# A nanobody against a plant RNase H-like domain-containing protein

The target is a reverse transcriptase/retrotransposon-derived RNase H-like domain-containing protein from Pentapetalae.

Target sequence: MDANKVKDVLAWPKPTNVKQLRGFLGLTGYYRRFIKSYAQIASPLTELLKKDGFHWNDDAEAAFHKLKQAITTAPVLGLPDFSEPFILETDASGTGVGAVLGQRGHPIAYFSKKLSLRRQKQSAYIRELLAITEALAKSILANA

Starting nanobody, numbered sequentially along the chain: EVQLVESGGGLVQAGGSLRLSCVASGIIISDHYMAWYRQPPGNERDWVATIRDDLLAYADSVKGRFTVSRDNAKNTLYLQMNSLEPEDTATYYCWDLDNKIWGQGTLVTVSS

Here is the predicted structure of the unmutated complex.
């Protein structure tokens, strides 16, 4: 990660309106492939965009600071080598799915998606299948 | 059953130092994002510092004067406050960002 970009994220002031919140989410979302579980961490902030009015709460406060910390601790990602096999490690929780794409023991990219409430109630097997399909879809799009 | 108990507040002259403690139970603080906040009289709570693993972050108003640390063996979070100013007068809270649990707070009063 670029040290100057990390410094910009750490210095970002707490959003006081939707426009500032979208700015923060845009900046941190640019780095989402470096952040394990980005969608789950960012969820309280993205939910504020879905509601009428700007109602900052403890969930949003925690998420704001967690994202700043996660960007500063993001691992150095390896470059993809398309001549070698990739290993996809998937994970599903009650609220989301995630994956790490790697080669030779090094992470290449992180993928994450928050599940809808309907999908959160599905079995662990179905949630793991969703994690795999979403990671493959994102990997295909990133390579195209 | 998660509890956070702050202590170490008191009256101190400007330029002085205090060390605040936050003893945690029901969690292991090294597994969580932990923070210090303060609430000046008549104002809202303001973020002071956050710690996770080796990563520390501080509000601009306290950088260079305050240091957050922890003792995992005692399950205790610390805030070392140096070069205190009257504007630092507040009730200080520790906060578990993962559980969103607040302590009761400890009052720091900085006199001129």
């Amino acid at each position: 990660m670029d040290a100057n970009k990390v410094k910009d994220v750490l210095a970002w002031p707490k959003p006081t309106n939707v426009k500032q919140l979208r700015g923060f989410l845009g900046l941190t979302g640019y780095y989402r492939r470096f952040i394990k579980s980005y969608a789950q961490i960012a969820s309280p902030l993205t939910e504020l965009l879905k509601k009428d009015g700007f109602h900052w709460n403890d969930d949003a406060e925690a998420a704001f600071h967690k994202l700043k910390q996660a960007i500063t601790t993001a691992p150095v990602l390896g470059l993809p080598d398309f001549s070698e096999p990739f290993i996809l490690e998937t994970d599903a929780s009650g609220t989301g799915v995630g994956a790490v794409l790697g080669q030779r023991g090094h992470p290449i990219a992180y993928f994450s998606k928050k599940l809808s409430l309907r999908r959160q109630k599905q079995s662990a097997y179905i949630r793991e299948l969703l994690a795999i399909t979403e990671a493959l879809a994102k990997s295909i799009l990133a390579n195209a | 059953e998660v509890q956070l108990v702050e202590s170490g507040g008191g009256l101190v002259q400007a330029g002085g130092s205090l060390r605040l403690s936050c003893v945690a139970s029901g969690i292991i603080i090294s597994d969580h994002y932990m923070a210090w906040y303060r609430q000046p009289p008549g104002n809202e709570r303001d973020w002071v510092a956050t710690i996770r693993d080796d990563l520390l972050a501080y509000a601009d108003s306290v950088k260079g004067r305050f240091t957050v640390s922890r003792d995992n063996a005692k399950n205790t979070l610390y805030l070392q406050m140096n070069s205190l100013e009257p504007e630092d007068t507040a009730t200080y809270y520790c906060w578990d960002l993962d559980n969103k649990i607040w302590g009761q707070g400890t009052l720091v009063t900085v006199s001129s």

All structures and binding changes here are computed predictions, and none has been measured.

## CDR3 and CDR1 along the target helix

The first mutant, W95H, changes a tryptophan in the nanobody's CDR3 that rests against the target's Asp58, Glu61 and Ala62. It is predicted to bind worse than the starting design, and the model cannot place it with confidence. Histidine is smaller and more polar, so it probably covers less of this helical surface.

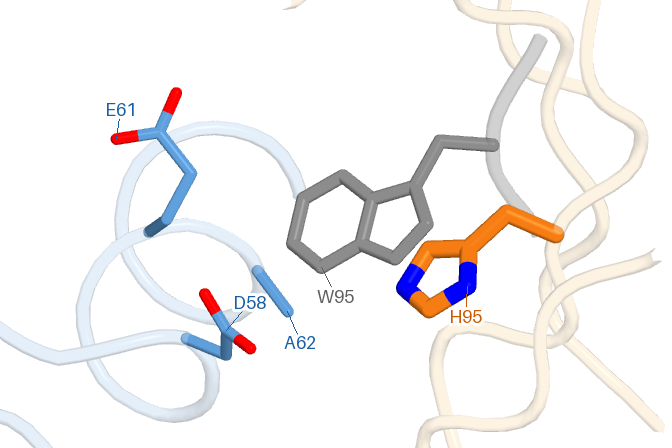
W95H beside target Asp58, Glu61 and Ala62, with the old side chain in gray, the new one in orange and the target's residues in blue. In every panel, a dashed line is a polar contact in that particular model; the text follows the consensus of the predictions, so the two can differ.

In CDR1, Tyr33 lies against the target's Lys66 and Gln69. Y33W is expected to hurt, and its binding mode is uncertain. Tryptophan keeps the aromatic character, but its larger ring system may not fit the same space.

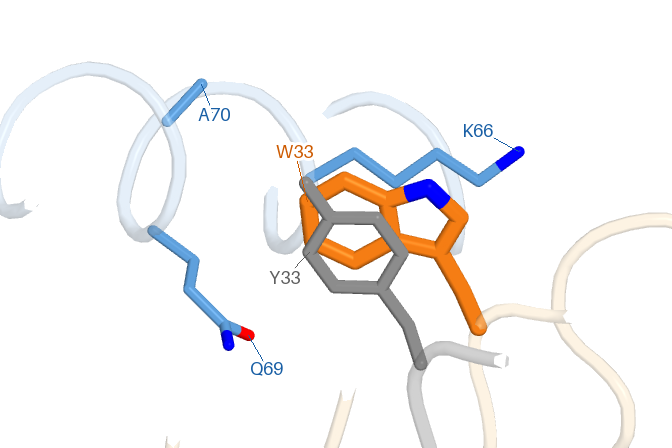
Y33W with target Lys66, Gln69 and Ala70.

L97Q replaces a CDR3 leucine that touches Ala62 and Lys66 of the target. Predicted affinity is lower, with no reliable pose. An alanine methyl and the hydrocarbon stem of a lysine offer a greasy surface, which likely suits leucine better than a polar amide.

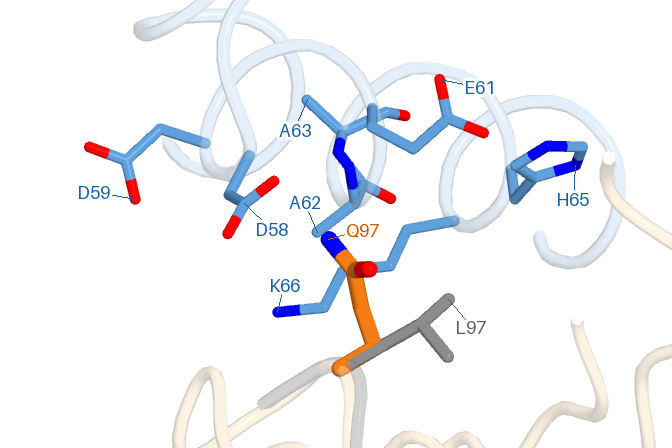
L97Q overlaid on the earlier design's pose, with target Asp58, Asp59, Glu61, Ala62, Ala63, His65 and Lys66.

Next door, the nanobody's Asp98 forms a salt bridge with target Lys66. D98Y is predicted to destabilize the complex, and no convincing arrangement emerges. Tyrosine is both neutral and bulky, so either lost charge or added size could be responsible.

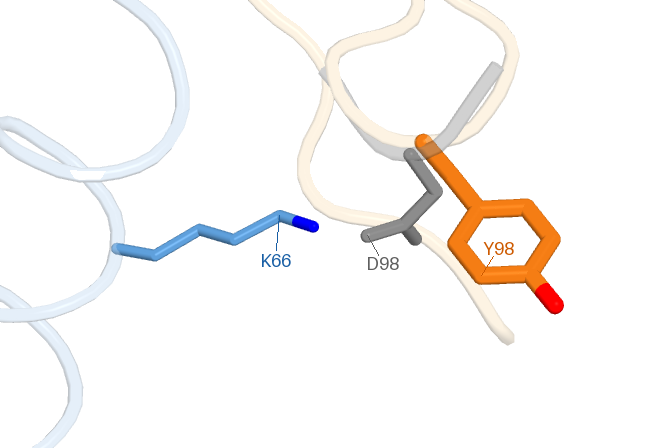
D98Y overlaid on the earlier design's pose, near target Lys66.

D98S swaps the same salt-bridging aspartate for a small polar residue. This mutant is also predicted to bind worse and lacks a dependable pose. Serine is unlikely to crowd anything, which points to the missing negative charge as the shared problem.

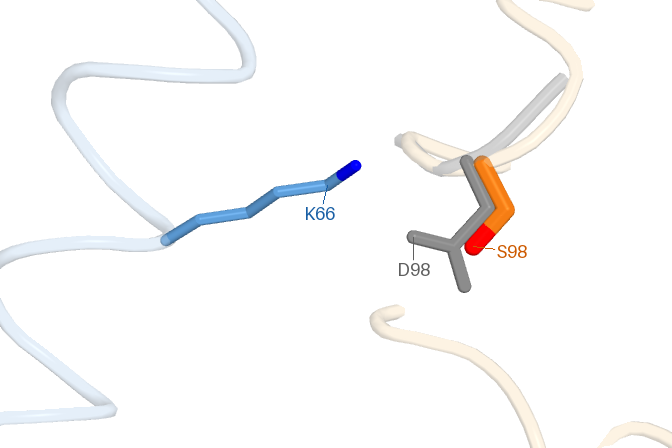
D98S overlaid on the earlier design's pose, near target Lys66.

## CDR2 beside Gln69 and Thr73

Leu55, in CDR2, makes a backbone hydrogen bond to the target's Gln69 and leans on Thr72 and Thr73. With L55I, predicted affinity is higher, and this mutant becomes the working design. Ile55 keeps the hydrogen bond and the Thr73 contact but loses Thr72, so the contacts do not explain the gain. Isoleucine branches closer to the backbone and might steady the loop.

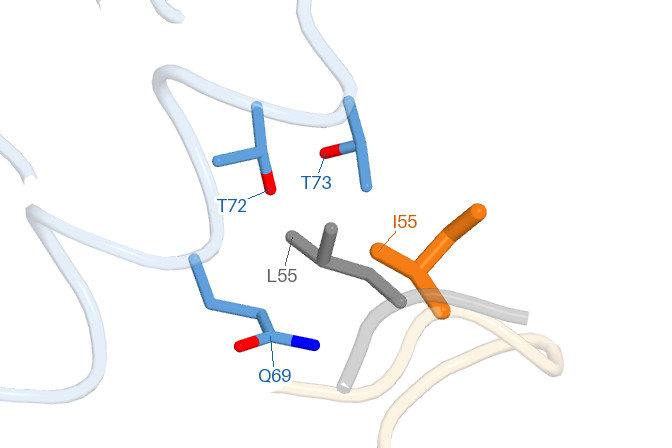
L55I with target Gln69, Thr72 and Thr73.

## The surface from Asp58 to Gln69

With Ile55 in place, D98R reverses the charge of the aspartate paired with target Lys66. It is predicted to be very harmful, and the model finds no trustworthy pose. Arginine would remove the salt bridge and bring two positive groups together, consistent with a need for an acid here.

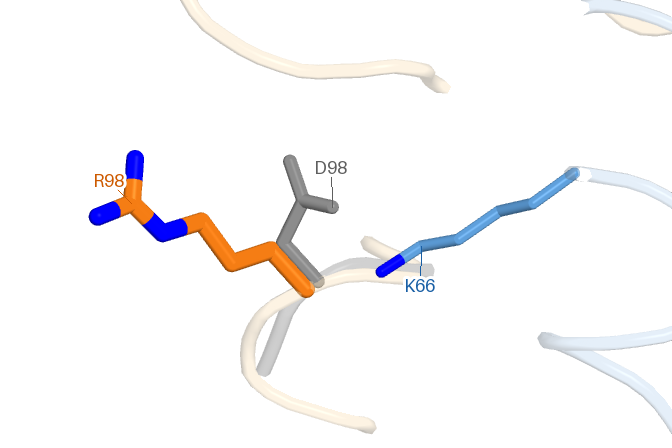
D98R overlaid on the earlier design's pose, near target Lys66.

L97F puts an aromatic ring where leucine meets the target's Ala62 and Lys66. Predicted affinity is much lower than the working design's, and the geometry is unresolved. Together with the glutamine mutant, this suggests that the site needs both a nonpolar side chain and something like leucine's size and shape.

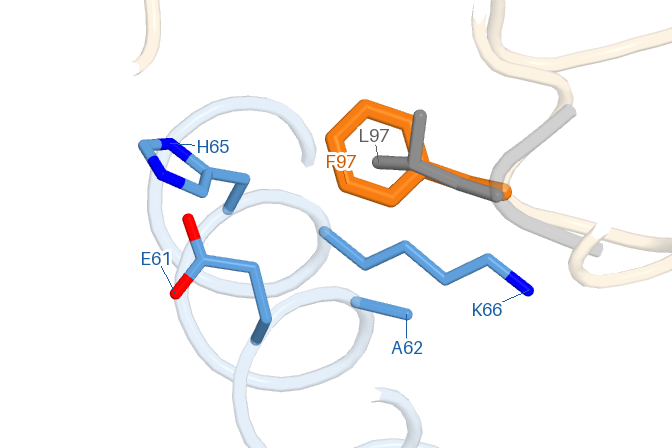
L97F with target Glu61, Ala62, His65 and Lys66.

D98Y comes up again, now on the Ile55 background, replacing the aspartate that pairs with target Lys66. It is predicted to bind far worse, once more without a credible pose. The CDR2 substitution apparently does not make the salt bridge dispensable.

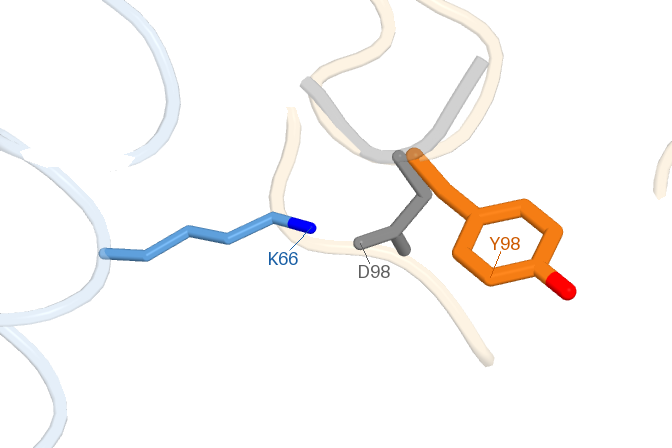
D98Y overlaid on the pose of the Ile55 design, near target Lys66.

T50K lengthens a CDR2 threonine that sits against the target's Gln69. It is expected to hurt badly, and the mutant cannot be docked with confidence. A long, charged side chain may be hard to accommodate in a threonine's space, especially with target Lys66 nearby.

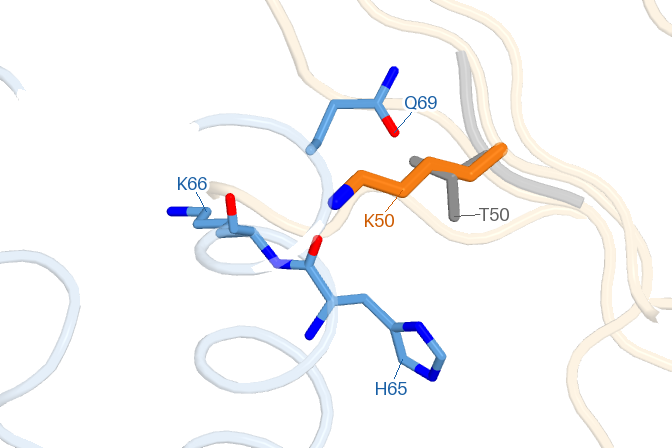
T50K overlaid on the earlier design's pose, with target His65, Lys66 and Gln69.

W95K offers a positive charge in place of the tryptophan lying across target Asp58, Glu61 and Ala62. The substitution is predicted to destabilize the complex severely, leaving its structure in doubt. Although the acidic neighbors could attract a lysine, this mutant and the histidine one both suggest that tryptophan's broad, flat surface matters more.

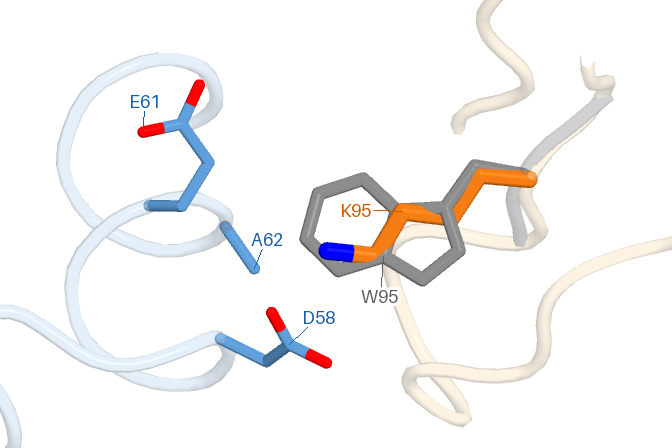
W95K overlaid on the earlier design's pose, with target Asp58, Glu61 and Ala62.

## CDR2 and CDR1 around Gln69

The nanobody's Leu56 only grazes target Gln69. L56P is predicted to be helpful and joins Ile55 in the working design. Pro56 makes the same marginal contact, so the interface offers no clear explanation. Proline restricts backbone motion and may favor the shape that CDR2 takes in the complex.

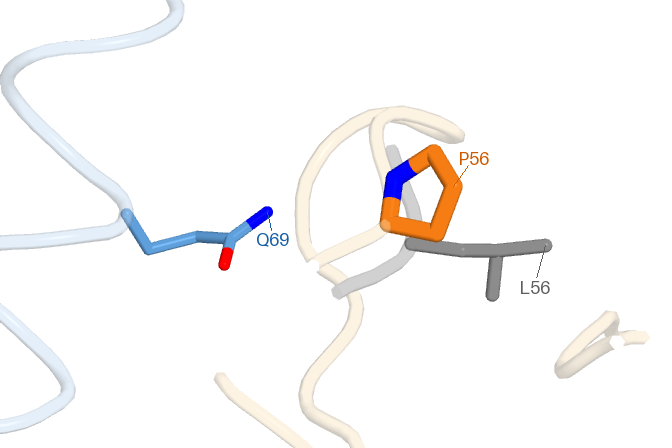
L56P beside target Gln69.

Y33E puts an acid in place of the tyrosine that contacts the target's Lys66 and Gln69. Predicted affinity is far lower, and no pose is well supported. Any attraction to the lysine seems unable to make up for the ring's lost packing.

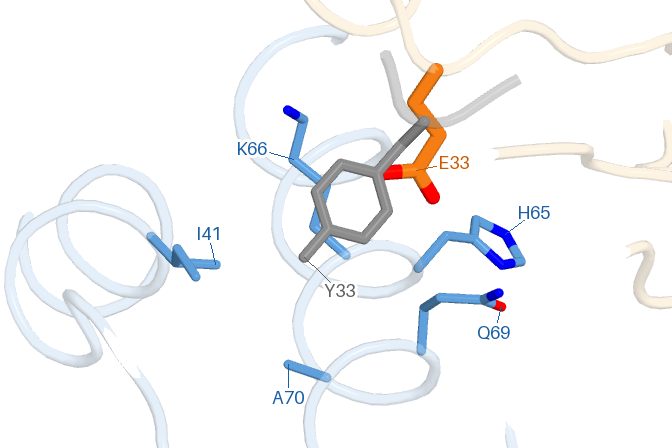
Y33E with target Ile41, His65, Lys66, Gln69 and Ala70.

Y33L tries an aliphatic side chain where the same tyrosine meets target Lys66 and Gln69. The mutant is predicted to bind worse. Leu33 still reaches both residues, and the nanobody's Tyr37 gains a hydrogen bond to target His65. However, its Thr50 loses contact with Gln69, Leu97 with Lys66, and Lys100 with Asp58. Given all three substitutions at position 33, tyrosine's particular shape may help seat the rest of the binding face.

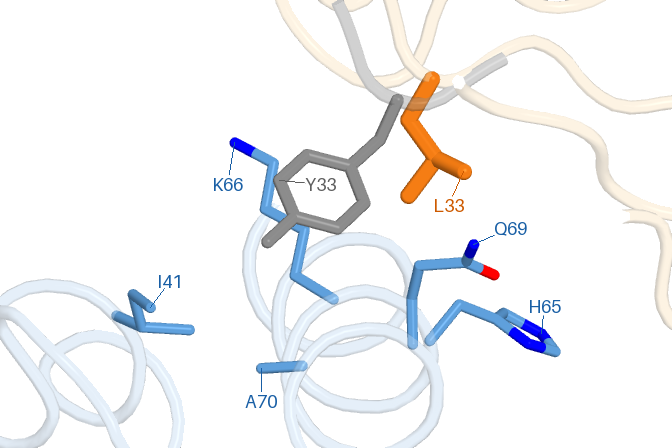
Y33L with target Ile41, His65, Lys66, Gln69 and Ala70.

In the working design, Arg52 of CDR2 also presses against target Gln69. R52L is predicted to be very harmful. Leu52 keeps that contact, so the contacts alone do not account for the drop. Arginine's charge or reach may matter, perhaps in supporting the loop.

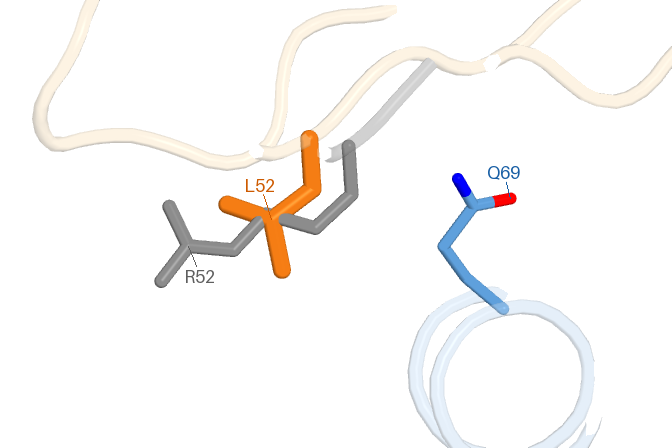
R52L beside target Gln69.

A57L enlarges a CDR2 alanine that just brushes the target's Leu10 and Gln69. It is predicted to bind better and is carried into the working design. Leu57 now nestles against Leu10, Lys68, Gln69 and Thr72. The likely benefit is that it fills space alanine left open, meeting a target leucine and the nonpolar parts of the neighboring helical residues.

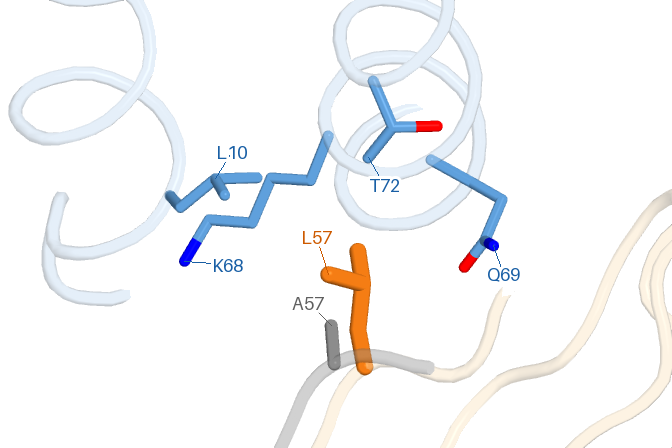
A57L with target Leu10, Lys68, Gln69 and Thr72.

## The whole interface

The best design combines L55I, L56P and A57L, all in CDR2. Its predicted affinity is much higher than that of the starting nanobody, and its interface is modelled with confidence.

Final nanobody: EVQLVESGGGLVQAGGSLRLSCVASGIIISDHYMAWYRQPPGNERDWVATIRDDIPLYADSVKGRFTVSRDNAKNTLYLQMNSLEPEDTATYYCWDLDNKIWGQGTLVTVSS

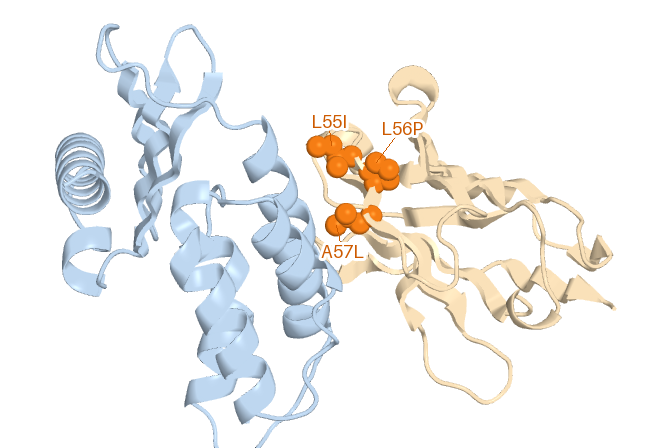
The final complex, with the target in pale blue, the nanobody in pale orange and the side chains that differ from the start as orange spheres.

The predictions favor a binder that follows the target's helical surface from Asp58 to Thr72. At the acidic end, they favor the broad ring of the nanobody's Trp95 over histidine or lysine. Around it, Lys100 forms a salt bridge with target Asp59, Trp102 and Tyr37 hydrogen-bond to target Asp58 and Glu61 respectively, and Trp47 rests on His65. These four supporting residues were never varied, so their importance is untested.

Near target Lys66, the predictions favor a negative charge at nanobody position 98, leucine at 97 and tyrosine at 33. Neutral or positive replacements for Asp98 are expected to hurt, as are polar or aromatic ones for Leu97 and larger, acidic or aliphatic ones for Tyr33. Beside target Gln69, they favor keeping the nanobody's compact Thr50 and long, charged Arg52.

The predicted gains lie at the CDR2 edge: isoleucine at 55, with its backbone hydrogen bond to Gln69 intact, proline at 56, and a hydrophobic leucine at 57 that reaches the target's Leu10. Overall, the model favors preserving the central packing and charge pairs while refining the loop beside them.